The surface this nanobody covers on its target, a bacterial DUF3795 domain-containing protein, is made mostly of loops, with some stretches of helix. Charged and polar side chains lie among small hydrophobic patches.

Target sequence: MNMIGVCGDNCSCCPRYLATQARSLEELEKVKELWVRLGLRDRDFSVHNLACSGCTPKNTCAYSKIRDCAYEKGIDNCGLCQEYPCESIMVVFEKSMDLKSKASDVCSPEEIEVLDKAFFSKEKNLDQVRSNTK

Starting nanobody: EVQLVESGGGLVQPGGSLRLSCAASGFTEDDNPMSWVRQAPGKGLEWVADIFDDVDLRYYVDSVKGRFTISRDNAKKSLYLQMNSLRAEDTAVYYCARYEYNYETGKETYHRGQGTLVTVSS

Predicted structure:
Amino acid sequence: MNMIGVCGDNCSCCPRYLATQARSLEELEKVKELWVRLGLRDRDFSVHNLACSGCTPKNTCAYSKIRDCAYEKGIDNCGLCQEYPCESIMVVFEKSMDLKSKASDVCSPEEIEVLDKAFFSKEKNLDQVRSNTK
Amino acid sequence: EVQLVESGGGLVQPGGSLRLSCAASGFTEDDNPMSWVRQAPGKGLEWVADIFDDVDLRYYVDSVKGRFTISRDNAKKSLYLQMNSLRAEDTAVYYCARYEYNYETGKETYHRGQGTLVTVSS
């Protein structure tokens, strides 16, 4: 079953989440190499801090403010919000597309496919959630 | 403010055991993961073990697998390293460590205590 986070990311496809669930430092090292190429982390960043258990209250991420908003409203993701798409989520979509542009320069086609499912489909996923709520 | 205080080091014979403790304070809701690292005389820092709070996940460097066990007690905000079957090459200053990443600034902050000396000698 797909695990759509607050921002619309698909945790079921996320390299960090999958490496964490596999309980594998080797897989986390592969994620680090990808994150460094994307400019998301420095080369000397500790791989041990890349584990991710999903969109939880203790987990920090680039979009913690919209996650806090969803938790305050008691909704699972922004697609369930009456104000969707609000200005805050539109900023998140814009930042995501900036990263997608960079990814095309530094990632293989297979890596792009994974990232597209995990991180570059936020608006599509949230639109789907919203249309399913009648 | 973040504080990490290690204890439990000492002099032990080969084959012996020690239990290291780390009292952690000053962390907010992102007090995971925690690590043990060590520095042998004349060498650089070597990562030893990690424990991740949100998943029951423990990692060890190959040289200590089967001999060392990392654990934590979240209620006491304490991290532990049980060291069994100690060898001379385990002699080092052991540090409790934590990396934090700030998404607003892009900075990684490294927190490490003062360390506790473990000496394994006949």
């Amino acid at each position: 079953m797909n695990m759509i986070g607050v921002c619309g990311d698909n945790c079921s496809c996320c390299p960090r989440y999958l490496a964490t669930q596999a309980r594998s430092l080797e897989e986390l090292e592969k994620v680090k190499e990808l994150w460094v190429r994307l400019g998301l982390r420095d080369r000397d960043f500790s791989v041990h801090n890349l584990a991710c258990s999903g969109c939880t209250p203790k987990n920090t991420c680039a979009y913690s403010k919209i996650r806090d908003c969803a938790y305050e409203k008691g909704i699972d993701n922004c697609g369930l919000c009456q104000e969707y798409p609000c200005e805050s989520i539109m900023v998140v979509f814009e930042k995501s597309m900036d990263l997608k542009s960079k990814a095309s320069d530094v990632c293989s086609p297979e890596e792009i496919e994974v990232l597209d499912k995990a991180f570059f489909s936020k608006e599509k996923n949230l639109d789907q959630v919203r249309s399913n709520t009648k | 403010e973040v504080q990490l205080v290690e204890s439990g080091g000492g002099l032990v014979q080969p084959g012996g055991s020690l239990r290291l403790s780390c009292a952690a304070s000053g962390f907010t809701e992102d007090d995971n993961p925690m690590s043990w690292v060590r520095q042998a005389p004349g060498k650089g820092l070597e990562w030893v073990a990690d424990i991740f709070d949100d998943v029951d996940l423990r990692y060890y460097v190959d040289s200590v697998k089967g001999r060392f066990t990392i654990s934590r007690d979240n209620a006491k905000k304490s991290l532990y390293l049980q060291m069994n079957s100690l060898r001379a090459e385990d002699t080092a200053v052991y540090y409790c460590a934590r990396y934090e990443y700030n998404y607003e600034t892009g900075k990684e902050t490294y927190h490490r205590g003062q360390g506790t000396l473990v000496t394994v000698s006949s």

Every structure and binding outcome here is a computer prediction, not a measurement. Residues are numbered sequentially along each chain, not by an antibody scheme. All substitutions are in the binder, and each design is compared with the parent sequence, the best so far.

Is binding diminished with phenylalanine in place of Glu29, which grazes target Lys58, and asparagine in place of Phe52, which rests on target Ala51?

Yes, predicted binding is diminished, and no reliable pose emerges. Polar asparagine may suit the alanine's methyl group poorly, though either substitution could be responsible.

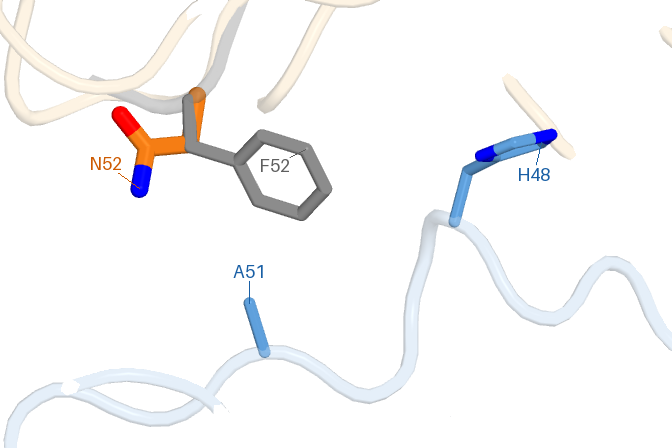
Asparagine in place of Phe52, overlaid on the parent's pose near target His48 and Ala51, with the old side chain gray, the new orange and the target blue. Here and below, any dashes link polar atoms that lie close in one sampled model; the discussion ignores those that don't recur across predictions.

Does complementarity improve with glutamine in place of Glu29, at the edge of target Lys58, and lysine in place of Tyr103, which hydrogen-bonds to target Arg41 and lies against Thr60, Cys61 and Ala62?

No, modelled binding worsens, and the binder's placement is uncertain. Lysine lacks the ring and may bring positive charge too near the arginine.

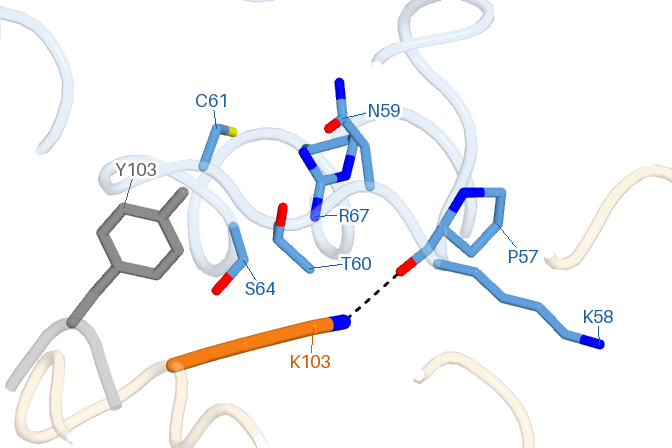
Lysine in place of Tyr103, with target Lys58, Thr60 and Cys61.

Would it hurt to have histidine in place of Asp50, which hydrogen-bonds to target His48, and tryptophan in place of Tyr101, which leans on target Arg41 and Phe45?

Yes, it is predicted to hurt. With no dependable pose, a lost hydrogen bond and an oversized ring are only possible explanations.

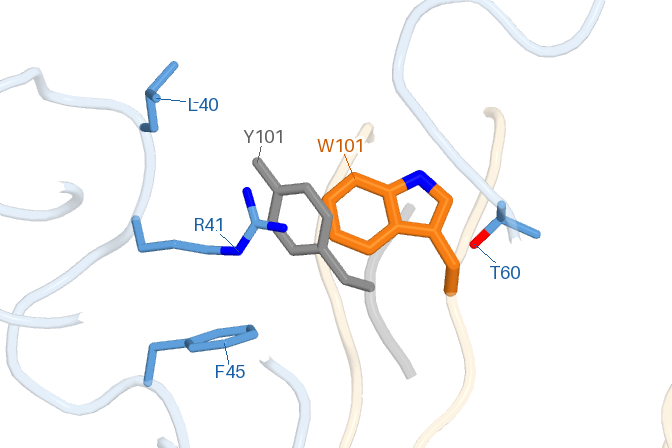
Tryptophan in place of Tyr101, overlaid on the parent's pose near target Leu40, Arg41 and Phe45.

Is it affinity-enhancing or affinity-reducing to put glutamine in place of Pro33, which brushes target His48 and Asn49, and phenylalanine in place of Leu57, which contacts target Arg23?

It is expected to be neither, so the parent sequence stays. Glutamine hydrogen-bonds to target Asn49 and the His48 backbone, and phenylalanine adds target Leu28 and Ala51. Losses elsewhere may offset this, as binder Tyr99 and Glu108 give up contacts with target Ser46.

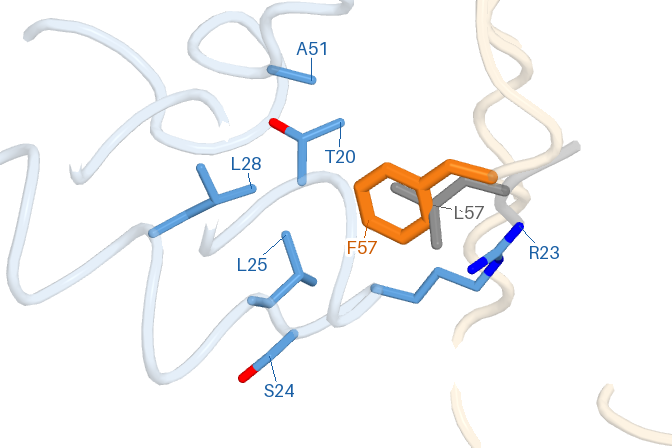
Phenylalanine in place of Leu57, with target Arg23, Leu28 and Ala51.

Is binding diminished with phenylalanine in place of Asp50, the partner of target His48, and serine in place of Tyr103, which spans target Arg41 and the Thr60 to Ala62 loop?

Yes, computed binding is diminished, with no convincing pose. Phenylalanine cannot reproduce the aspartate's hydrogen bond, and serine is probably too short to cover the loop.

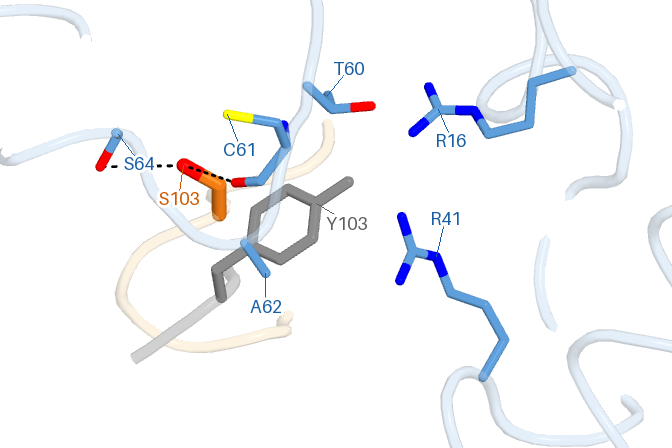
Serine in place of Tyr103, with target Arg41, Thr60, Cys61 and Ala62.

Does the fit improve with leucine in place of Tyr101, which lies on target Arg41 and Phe45, and phenylalanine in place of Tyr103, which hydrogen-bonds to that arginine?

No, predicted binding worsens, and the new contacts are unclear. The pair removes one ring and both hydroxyls, which may loosen the hold around target Arg41.

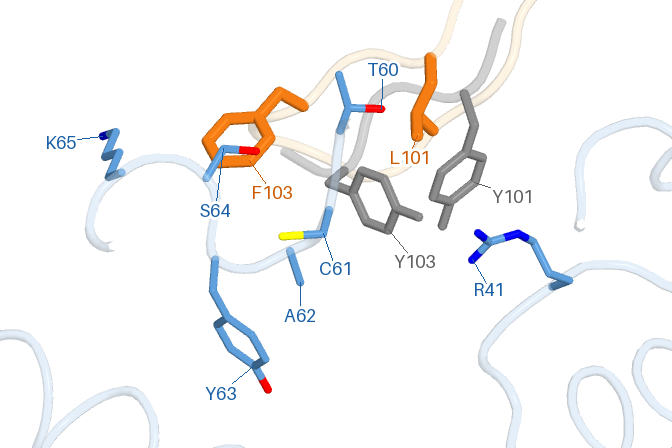
Leucine in place of Tyr101 and phenylalanine in place of Tyr103, overlaid on the parent's pose near target Arg41 and Thr60 to Lys65.

Would the binder stick less well with aspartate in place of Tyr99, which covers target Ser46 and Asn49, and glutamine in place of Glu104, which just reaches target Lys65?

Yes, this is predicted to hurt, and the binder finds no trustworthy position. Trading a broad ring for a short, charged group seems the likelier cause.

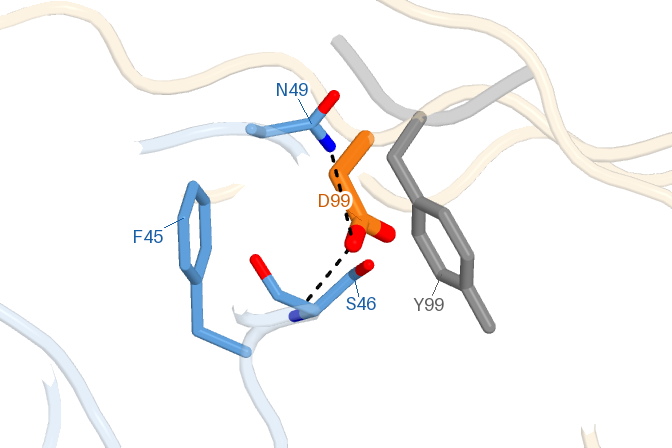
Aspartate in place of Tyr99, with target Phe45, Ser46 and Asn49.

Is affinity enhanced or reduced by isoleucine in place of Leu57, beside target Arg23, with tryptophan in place of Tyr103, which engages target Arg41 and the Thr60 to Ala62 loop?

It is expected to be reduced, and the pose is doubtful. Tryptophan is aromatic too, but its greater bulk and missing hydroxyl may not suit the site. Isoleucine's branching could also contribute.

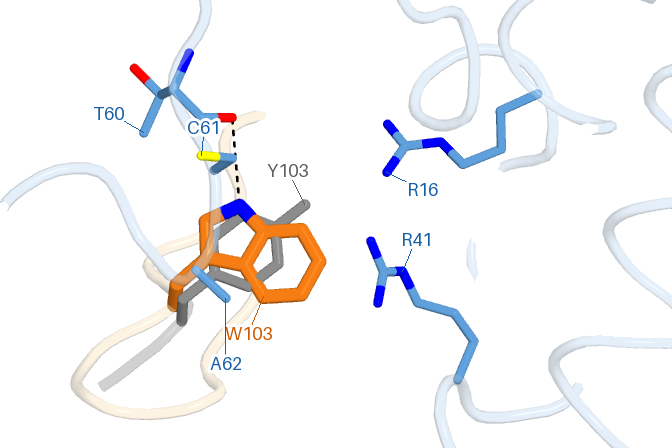
Tryptophan in place of Tyr103, with target Arg16, Arg41 and Thr60 to Ala62.

Is binding diminished with tyrosine in place of Leu57, which touches target Arg23, and tryptophan in place of Tyr59, which lies along target Arg23, Ser24 and Leu25?

No; it is predicted to be enhanced, and this design becomes the parent sequence. The tyrosine meets target Thr20, Arg23 and Leu28, and the tryptophan meets target Leu25 and His48. Binder Phe52 also gains target Cys52 and Ser53. Broader packing probably helps, though neither substitution can be credited alone.

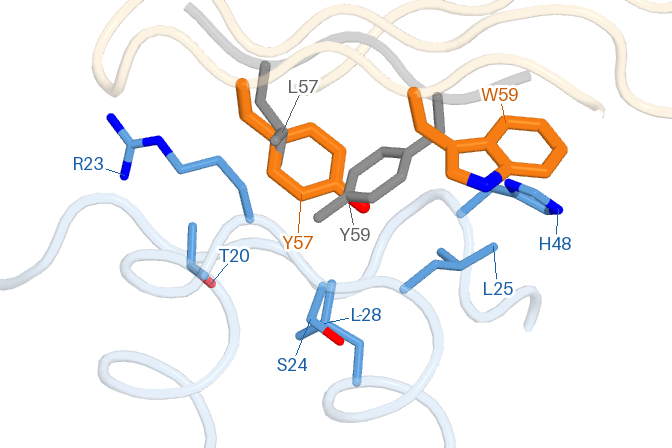
Tyrosine in place of Leu57 and tryptophan in place of Tyr59, with target Thr20, Arg23, Leu25, Leu28 and His48.

Does complementarity improve with leucine in place of Phe52, now against target Ala51, Cys52 and Ser53, and lysine in place of Gly106, which skims target Asp42?

Yes, modelled binding improves, and both are carried forward. Leucine keeps the same partners, while lysine makes no lasting contact. Salt bridges appear from binder Glu29 to target Lys58 and from binder Asp56 to target Arg23, although binder Asp31 and Val55 lose contacts. The smaller leucine may let its loop settle differently, but contacts at the substituted positions do not explain the gain.

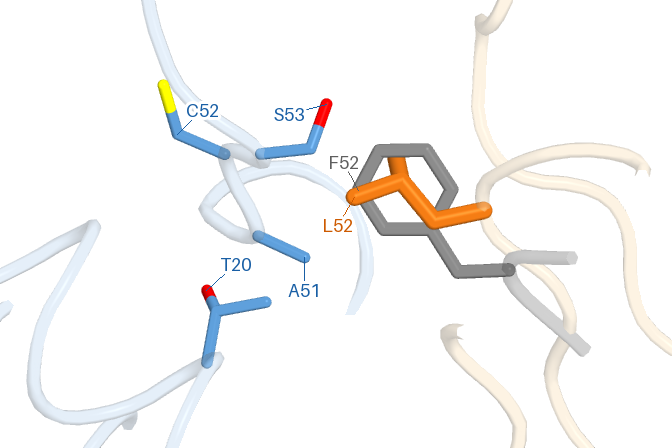
Leucine in place of Phe52, with target Ala51, Cys52 and Ser53.

Would it hurt to put serine in place of Asp53, which hardly meets target Ser53, and phenylalanine in place of Tyr103, now hydrogen-bonded to target Arg16 and Arg41?

Yes, it is predicted to hurt. The new serine has no stable partner. Phenylalanine still covers target Thr60 to Ala62 but bonds to neither arginine, suggesting that the hydroxyl matters. Binder Asp56 also loses its salt bridge, so the cost may be shared.

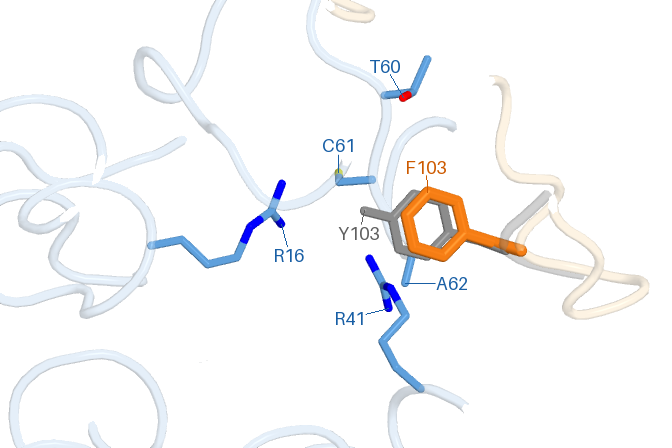
Phenylalanine in place of Tyr103, with target Arg16, Arg41 and Thr60 to Ala62.

Is it affinity-enhancing or affinity-reducing to have threonine in place of Tyr99, which contacts target Ser46, His48 and Asn49, and aspartate in place of Glu108, which rests on target Phe45 and Ser46 and hydrogen-bonds to Asn49 and the Ser46 backbone?

It is expected to be reducing. Threonine retains only target Asn49, while aspartate keeps target Phe45 and the backbone bond but loses the rest. Both side chains are probably too short to span this patch.

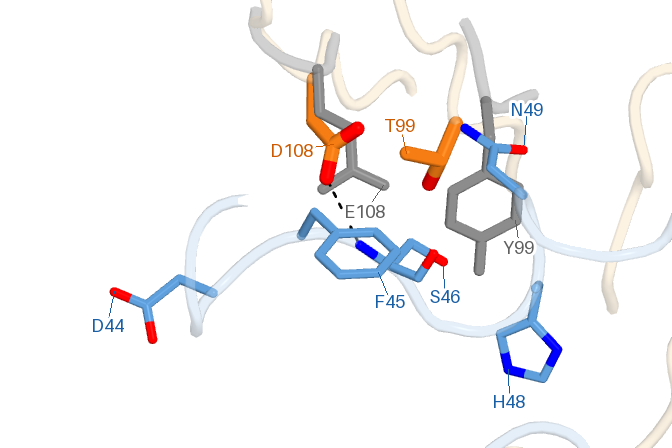
Threonine in place of Tyr99 and aspartate in place of Glu108, with target Phe45, Ser46, His48 and Asn49.

Is binding diminished with methionine in place of Leu52, which sits on target Ala51 to Ser53, and isoleucine in place of Trp59, now touching target Thr20, Arg23, Leu25 and Ala51?

No; computed binding is enhanced, and both enter the parent sequence. Methionine covers the same stretch, and isoleucine keeps target Arg23 and Leu25. Binder Tyr57 loses some contacts, but binder Asp31 gains hydrogen bonds to target Ser53 and Thr56, and binder Asp54 forms a salt bridge with target Lys58. A flexible methionine and a smaller neighbour may let these polar groups seat better.

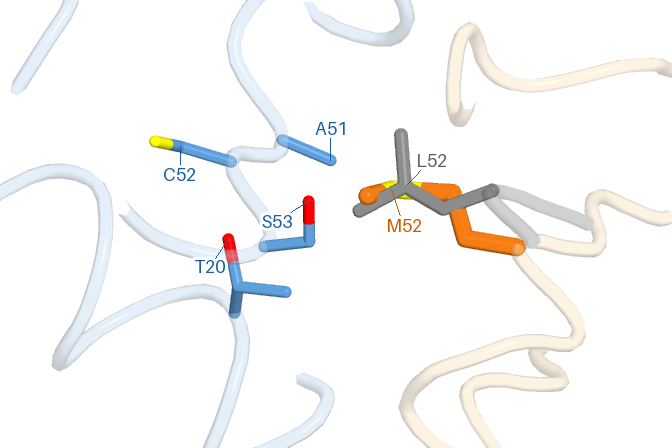
Methionine in place of Leu52, with target Ala51, Cys52 and Ser53.

Does the fit improve with glycine in place of Asn32, which grazes target Thr60, and asparagine in place of Asp56, whose backbone hydrogen-bonds to target Arg23?

No, predicted binding is about unchanged, and neither is kept. Glycine makes no steady contact, and asparagine preserves the bond, presumably because a backbone interaction asks little of the side chain.

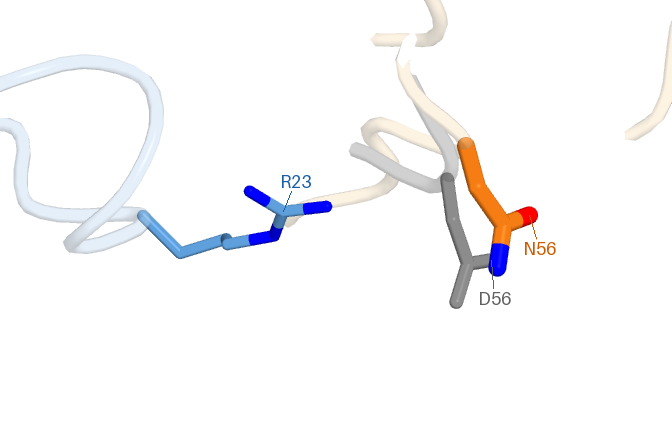
Asparagine in place of Asp56, with target Arg23.

Would binding suffer with asparagine in place of Pro33, which brushes target His48, Asn49 and Ala51, and glutamine in place of Asp54, the salt-bridge partner of target Lys58?

No, no real effect is expected, and the parent sequence stands. Asparagine hydrogen-bonds to the target's His48 backbone, while glutamine merely rests against the lysine and binder Asp31 loses its bond to target Thr56. Gains and losses may cancel.

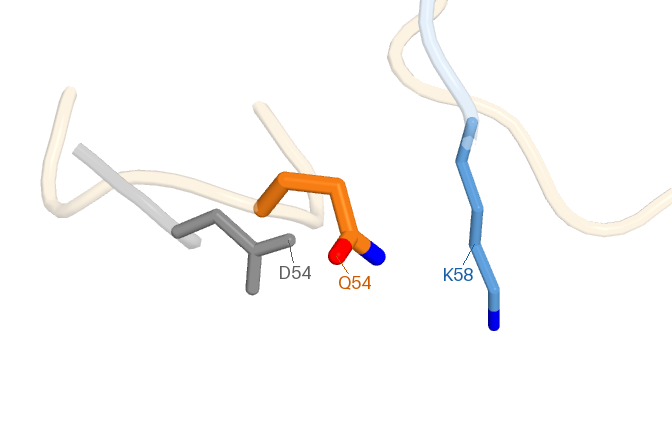
Glutamine in place of Asp54, with target Lys58.

The best design overall differs from the start by Met52, Tyr57, Ile59 and Lys106. It is predicted to bind far better, with moderate confidence in the modelled interface.

Its sequence: EVQLVESGGGLVQPGGSLRLSCAASGFTEDDNPMSWVRQAPGKGLEWVADIMDDVDYRIYVDSVKGRFTISRDNAKKSLYLQMNSLRAEDTAVYYCARYEYNYETKKETYHRGQGTLVTVSS

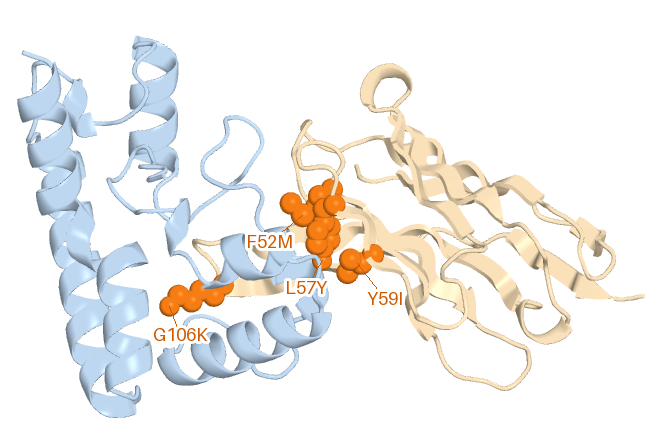
The whole final complex, with the target pale blue, the binder pale orange and side chains that differ from the start as orange spheres.

What does this target want from a binder?

In CDR3, the predictions favor Tyr103, with its ring on target Thr60 to Ala62 and its hydroxyl at target Arg16 and Arg41. They also favor Tyr101 against target Arg41 and Phe45, and the reach of Tyr99 and Glu108 around target Ser46 and Asn49.

In CDR2, they favor an aliphatic side chain at binder position 52 over target Ala51 to Ser53, and Tyr57 with a hydrophobic residue at 59 around target Thr20, Arg23 and Leu25. Binder Asp50 and framework Trp47 hold target His48, while binder Asp31 and Asp54 supply polar contacts near target Lys58.

Although every substitution is judged in a pair, the predictions argue against replacing the CDR3 tyrosines at 99, 101 and 103, shortening Glu108, or putting a ring at binder position 50 or a small polar residue at 52.